The starting design was a 63-residue minibinder that laid two helices against a metallopeptidase from actinomycetes, or possibly just one domain of that enzyme.

Here is the target: MGFSALEMWSTELGITVSVAPEPQNSDYESGLAQVEGHEWHVRTGRNTPSKPGAFVAFWQRGVGGQTQPFSDDGMNAGLLVFVRNDVRRGLFRFSAGHLAELGITAADGQPGKRGFRVYPSWCEGLNSQARAMQRAQSSAFEEY

And here is the starting binder: GFEEILELIFDLIRDFYRALRKAKQQGDDQKVSKTIEKYGDDFDDFFDELESEIEEFFESLLQ

Every complex we will look at was modelled, and every binding outcome is a prediction drawn from those models, with nothing measured.

On the binder's first helix, Leu8 rested against the target's Trp59, Thr67 and Arg114, while Glu7 and Asp15 formed salt bridges with Arg61 and Arg114. On the second, Asp45, Phe46 and Glu49 gathered around the target's Phe55, and acidic side chains paired with its Arg46, Lys51, Lys113 and Arg117. This design was our first lead.

## Step 1: E3F and E4M

Introducing E3F and E4M into the binder increased its predicted affinity for the target. Glu4 had leaned on the target's Trp59, but close to the like-charged Asp27. Methionine kept the tryptophan contact without the charge, which plausibly relieved repulsion. Position 3 made no lasting contact as either residue, though its contribution could not be separated out. Both substitutions were carried forward.

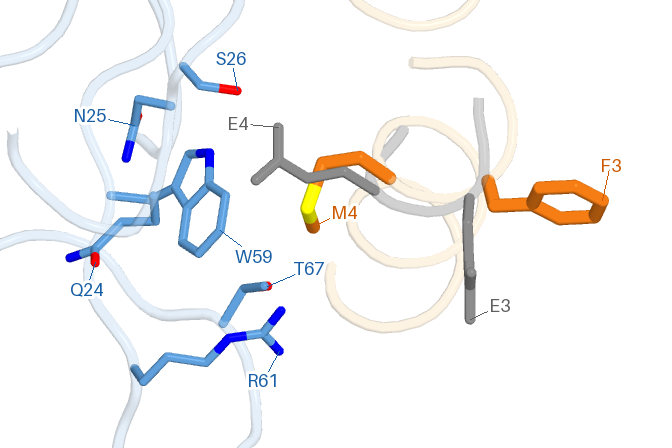
E4M and E3F near the target's Asn25, Trp59 and Thr67, with old side chains in gray, new ones in orange and target residues in blue. Each close-up shows one of several predicted models, with close polar atoms joined by dashes; a bond that most other predictions lack is treated as absent in the text.

## Step 2: E7A, D15S and F46W

Swapping in E7A, D15S and F46W left a far weaker predicted binder than the current lead. The model could not place it with confidence, so we have only the old contacts to go on. Alanine and serine could not make the salt bridges to the target's Arg61 and Arg114, and tryptophan may have been too bulky where Phe46 had fitted against Phe55, Arg114 and Gly115.

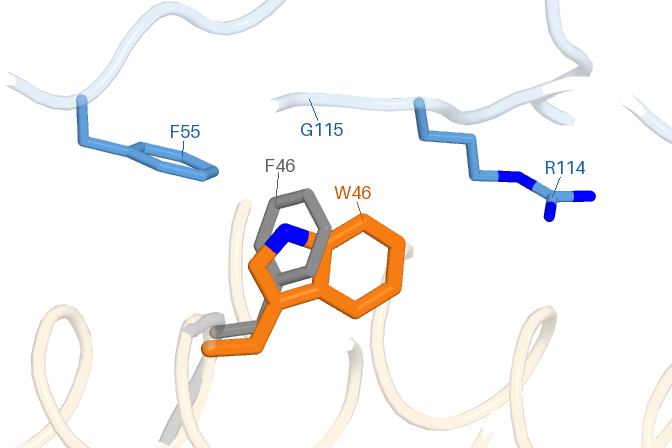
F46W, overlaid on the lead's pose, beside the target's Phe55, Arg114 and Gly115.

## Step 3: G1R, D11Y and K38F

Together, G1R, D11Y and K38F were expected to weaken binding. Arg1 lay against the target's Asp27 and Arg46, bringing positive charges together, and Gly1's backbone hydrogen bond to Asp27 was gone. Tyr11 touched the target's Gln66 and Thr67 but gave up the aspartate's hydrogen bonds to Thr67. Phe38 traded a hydrogen bond to Gly112 for contact with Pro111 and Lys113. Repulsion and lost hydrogen bonds may have outweighed the new packing, and the lead stood.

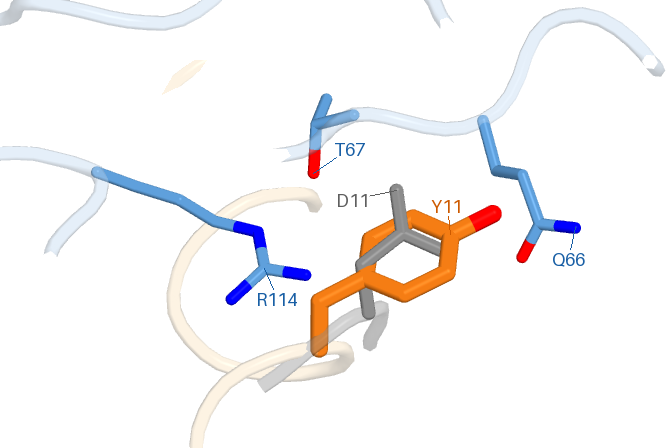
D11Y with the target's Gln66, Thr67 and Arg114.

## Step 4: L12T, D42Q and D45L

For L12T, D42Q and D45L, the computed result was tighter binding. Leu12 had only grazed the target's Arg114, whereas threonine hydrogen-bonded to it. Gln42 exchanged a salt bridge with Lys113 for packing there and hydrogen bonds to the backbone of Arg114 and Gly115. Leu45 gave up salt bridges to Lys51 and Arg117 and settled against Phe55, Gly115, Phe116 and Arg117. Despite its basic residues, this patch apparently welcomed a nonpolar side chain. The trio joined the current lead.

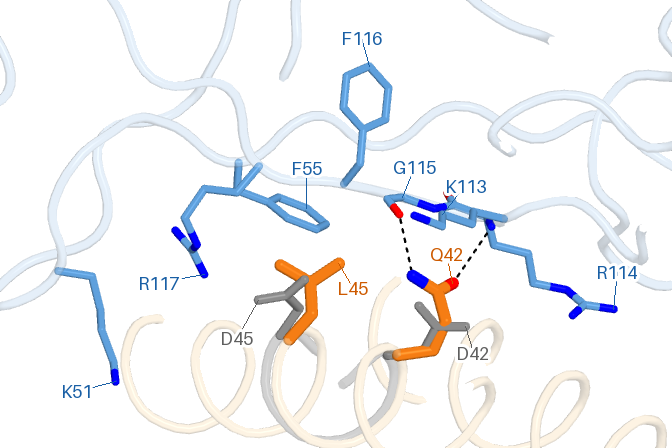
D45L and D42Q among the target's Phe55 and Lys113 through Arg117.

## Step 5: T12E, D15E and E49L

Against the target, T12E, D15E and E49L made for a much worse predicted binder. Glu12 and Glu15 each paired with the target's Arg114. Leu49 stayed on Phe55 but lost the glutamate's salt bridges to Arg46 and Arg117 and its hydrogen bond to Thr48. The binder's Met4 and Ile5 also lost some packing. The damage could not be assigned to any one substitution, and none was kept.

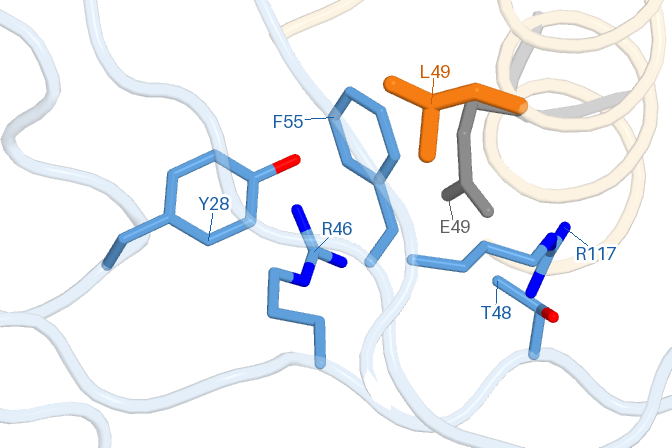
E49L beside the target's Arg46, Thr48, Phe55 and Arg117.

## Step 6: T12E, Q42D and E49V

Introducing T12E, Q42D and E49V left predicted affinity about unchanged. Glu12 again paired with the target's Arg114, while Asp42 only brushed Lys113 and lacked the glutamine's backbone hydrogen bonds. Valine, like leucine before it, kept only Phe55. So the polar contacts of the binder's Glu49 were not indispensable, and the contacts do not explain why this variant fared so differently from the previous one. The lead was retained.

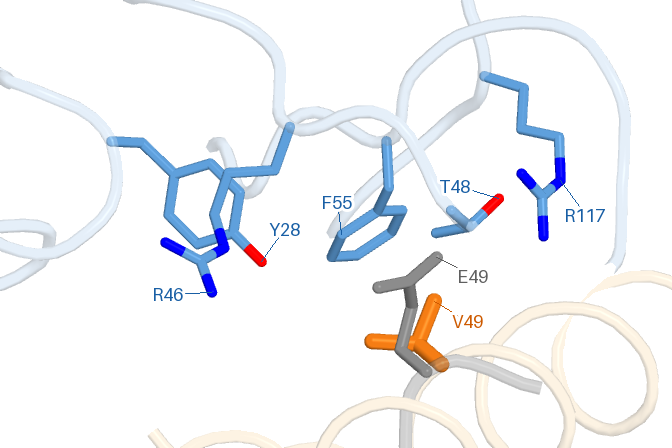
E49V with the target's Arg46, Thr48, Phe55 and Arg117.

## Step 7: E7W, D15N and E49R

Swapping in E7W, D15N and E49R gave a far weaker predicted binder, with no reliable placement on the target. Each substitution removed an acid that had paired with a target arginine. Arg49 also put a positive charge where glutamate had sat between Arg46 and Arg117, so repulsion may have added to the loss.

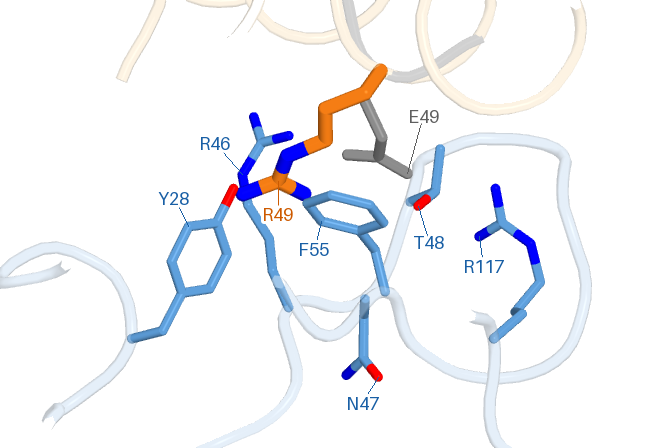
E49R, overlaid on the lead's pose, near the target's Arg46, Phe55 and Arg117.

## Step 8: K38F, S52F and L62F

K38F, S52F and L62F were expected to improve binding. Phe38 extended the lysine's contact with the target's Pro111 to Lys113. Phe52 replaced a serine hydrogen bond to Arg46 with packing across Arg46, Thr48 and Pro49, although the binder's Glu49 lost its bridge to Arg46. Position 62 stayed clear of the target. Rings lying on prolines and long side chains probably buried more surface, and K38F's return here suggests it was not the main trouble in step 3. This became the current lead.

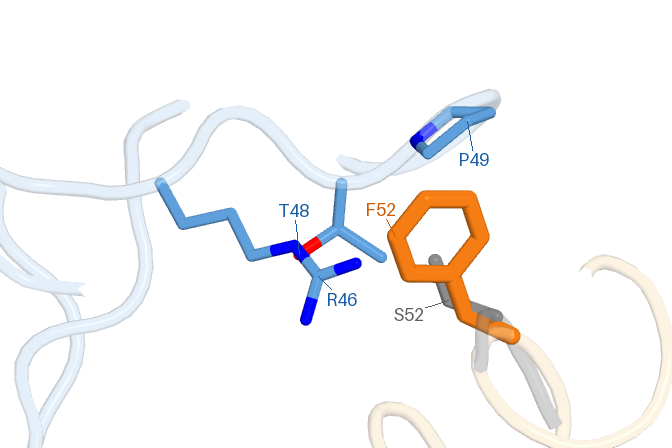
S52F against the target's Arg46, Thr48 and Pro49.

## Step 9: I5Y, L8T and D48W

The computation for I5Y, L8T and D48W gave much weaker binding. Tyr5 hydrogen-bonded to the target's Tyr28 in place of the isoleucine's contact with Phe55. Thr8 had the same neighbours as leucine but less hydrocarbon to offer them. Trp48 lay on the target's Thr48 and Lys51, without the aspartate's salt bridge to that lysine. Poorer nonpolar packing along the first helix was a plausible contributor, and the lead stayed.

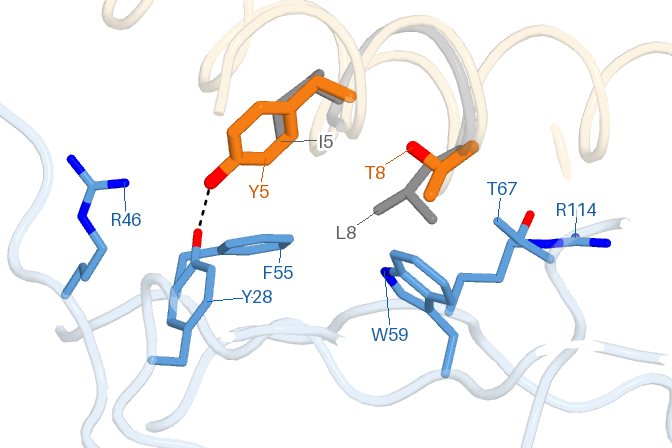
L8T and I5Y near the target's Tyr28, Phe55, Trp59 and Thr67.

## Step 10: Q42L, E49N and F52Y

Q42L, E49N and F52Y made for a far worse binder in the model. Leu42 still touched the target's Lys113, but its side chain could not hydrogen-bond to the nearby backbone. Asn49 kept Phe55 while losing Thr48 and Arg117, and Tyr52 no longer reached Arg46. The binder's Leu45 also came away from Gly115 and Arg117, suggesting that the second helix sat less snugly.

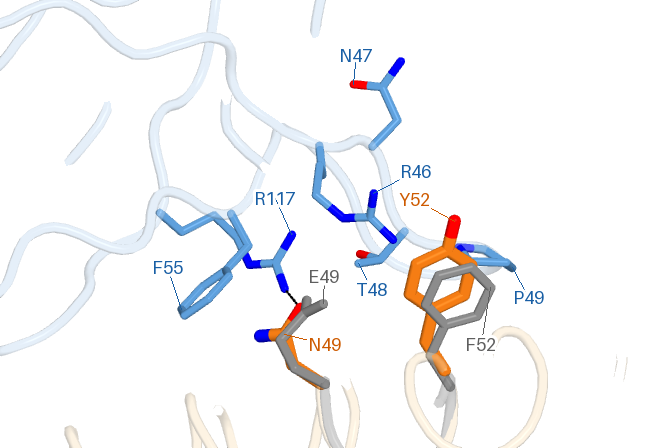
F52Y and E49N with the target's Arg46, Thr48, Pro49 and Phe55.

## Step 11: E7M, L8N and L45V

Introducing E7M, L8N and L45V sharply decreased predicted affinity. Met7 only skimmed the target's Arg61, with no salt bridge. Asn8 gained a hydrogen bond to Thr67 but set a polar amide against Trp59. The shorter Val45 kept Gly115 and lost Phe55, Phe116 and Arg117. Both leucine sites had apparently lost useful hydrophobic contact, and nothing was carried forward.

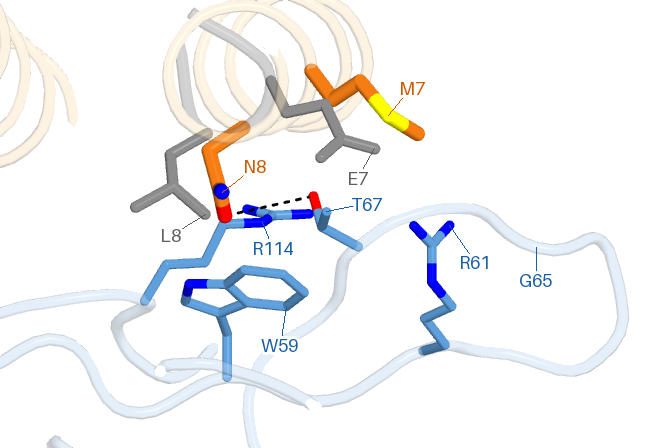
L8N and E7M beside the target's Trp59, Arg61, Thr67 and Arg114.

## Step 12: E7S, L8F and E49D

Swapping in E7S, L8F and E49D left a much weaker predicted binder, whose position on the target was uncertain. Serine removed the pairing with the target's Arg61, and aspartate shortened the reach toward Thr48 and Arg117. Phenylalanine kept position 8 nonpolar, but its ring may have fitted poorly among Trp59, Thr67 and Arg114.

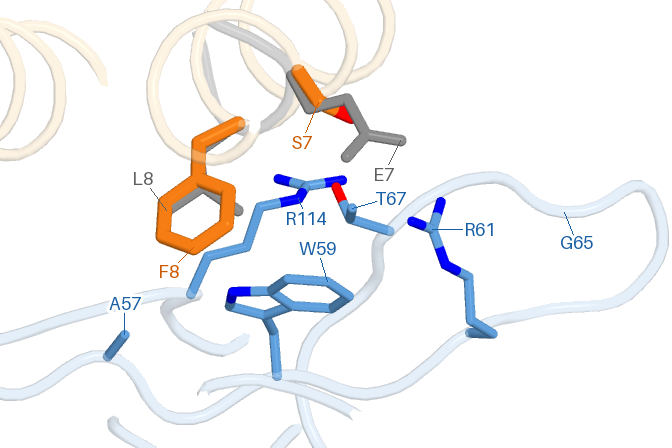
L8F and E7S with the target's Trp59, Arg61, Thr67 and Arg114.

## Step 13: L8K, D15E and D48T

L8K, D15E and D48T were expected to weaken binding greatly, and again no dependable complex emerged. Lysine would have brought a positive charge into the leucine's nonpolar site, next to the target's Arg114. D48T removed the acid that paired with Lys51. D15E preserved its charge, making it the mildest change chemically.

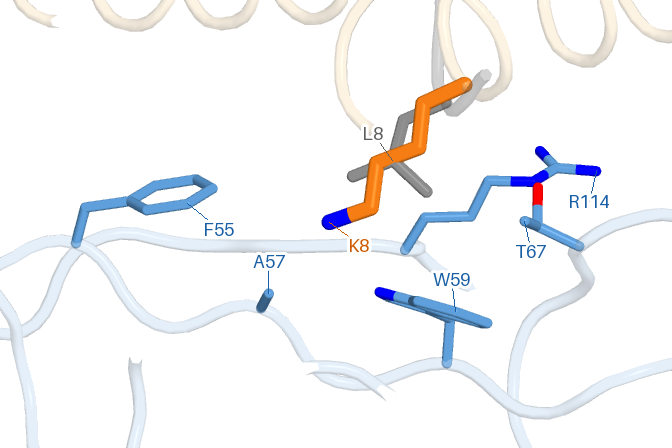
L8K, overlaid on the lead's pose, among the target's Trp59, Thr67 and Arg114.

## Step 14: D48L and E49N

For D48L and E49N, the computed binding was far weaker. Leu48 touched the target's Lys51 without a salt bridge, and Asn49 again held only Phe55. The binder's Gln42 also lost its hydrogen bonds to the target's backbone. Removing neighbouring acids from this basic surface may have loosened the helix, and the lead was unchanged.

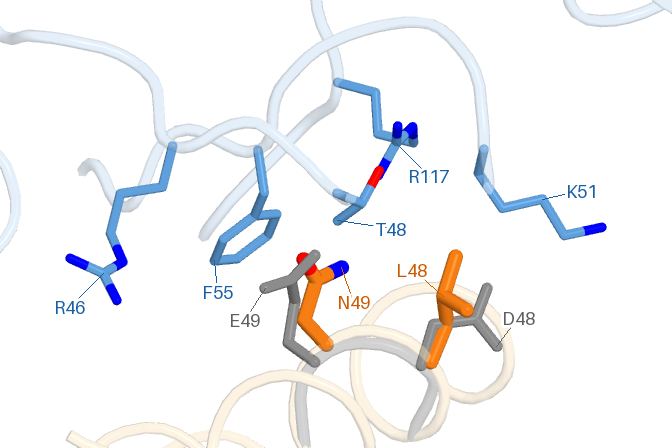
E49N and D48L near the target's Thr48, Lys51, Phe55 and Arg117.

## Step 15: F38I, E49D and E53M

Against the target, F38I, E49D and E53M made for a much poorer predicted binder. Ile38 kept the target's Pro111 but lost Lys113. Asp49 paired with Arg46 and stayed on Phe55, leaving Thr48 and Arg117. Met53 escaped the glutamate's repulsion with Asp27 but forfeited its salt bridge to Arg46. Keeping a negative charge at position 49 was not enough to preserve the lead's contacts.

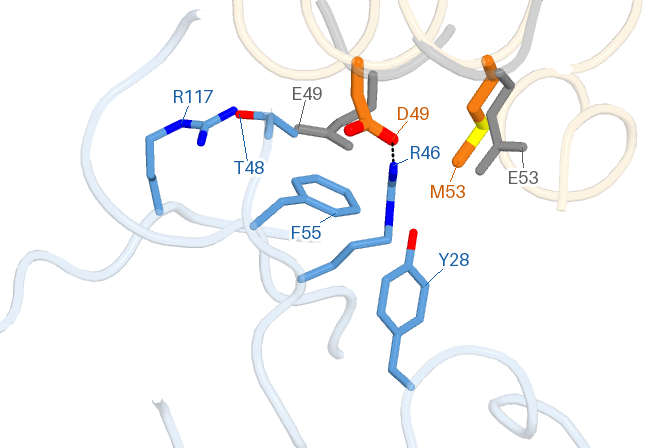
E49D and E53M with the target's Tyr28, Arg46, Thr48 and Arg117.

## Step 16: E7Q and E49D

Introducing E7Q and E49D greatly decreased predicted affinity, conservative as they looked. Gln7 stayed on the target's Thr67 and hydrogen-bonded to Arg61 in place of the salt bridge. Asp49, one carbon shorter than glutamate, touched only Phe55. Its lost contacts with Thr48 and Arg117 were a plausible cost, though neither substitution was tried alone.

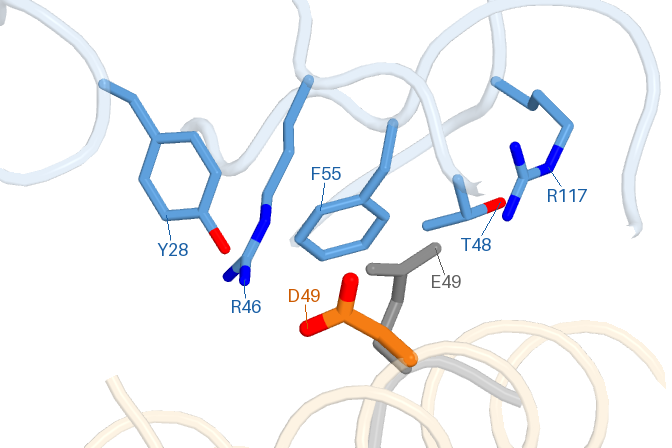
E49D beside the target's Arg46, Thr48, Phe55 and Arg117.

## Step 17: E7T, D15E and F52Q

Swapping in E7T, D15E and F52Q left a roughly equal predicted binder. Thr7 lost the target's Arg61 and only grazed Thr67. Glu15 maintained the bridge to Arg114, and Gln52 still covered Thr48 and Pro49, though not Arg46. The binder could apparently spare the Arg61 salt bridge, so its loss alone is a poor explanation for the earlier setbacks. The current lead remained.

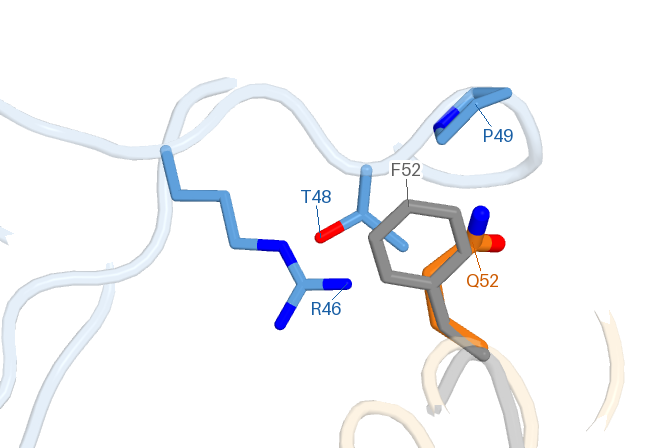
F52Q against the target's Arg46, Thr48 and Pro49.

## What this target wants

The best design came from step 8 and carried E3F, E4M, L12T, K38F, D42Q, D45L, S52F and L62F. Its interface was modelled with confidence, and it was predicted to bind far better than the start.

Its sequence was: GFFMILELIFDTIRDFYRALRKAKQQGDDQKVSKTIEFYGDQFDLFFDELEFEIEEFFESLFQ

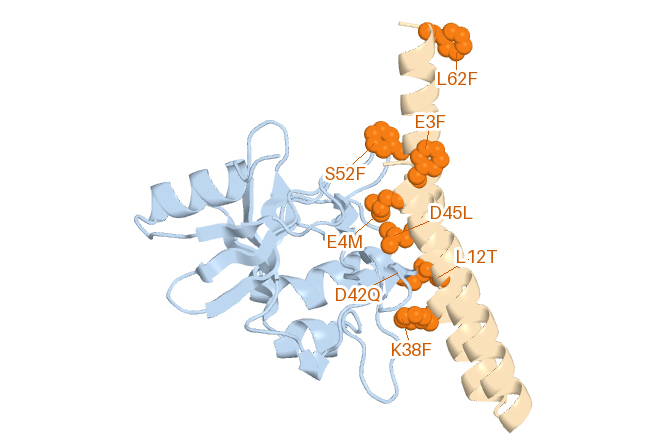
The whole final complex, with the target in pale blue, the binder in pale orange and side chains that differ from the start as orange spheres.

Because substitutions came in groups, the lessons for single positions are inferences. The predictions favored a nonpolar centre, with the binder's Met4 and Leu8 on the target's Trp59, and its Ile5, Leu45 and Phe46 on Phe55. Every variant that replaced Leu8 fared far worse, whether the newcomer was polar, charged or aromatic. At the edges, the favored design laid Phe38 and Phe52 over the target's Pro111 and Pro49, though glutamine at 52 was tolerated.

Around that centre, the predictions favored hydrogen bonds from the binder's Asp11 to Thr67, and from Thr12 and Gln42 to Arg114 and the adjoining backbone. They also favored acids at 15, 48 and 49, facing the target's Arg114, Lys51 and Arg117. Either acid could serve at 15, while glutamate was safest at 49, where only the valine variant held level. Positions 7, 12 and 42 allowed some latitude.

What the predictions argued against was placing positive charge beside the target's arginines, shrinking the central leucines, and shortening Glu49 to aspartate or asparagine.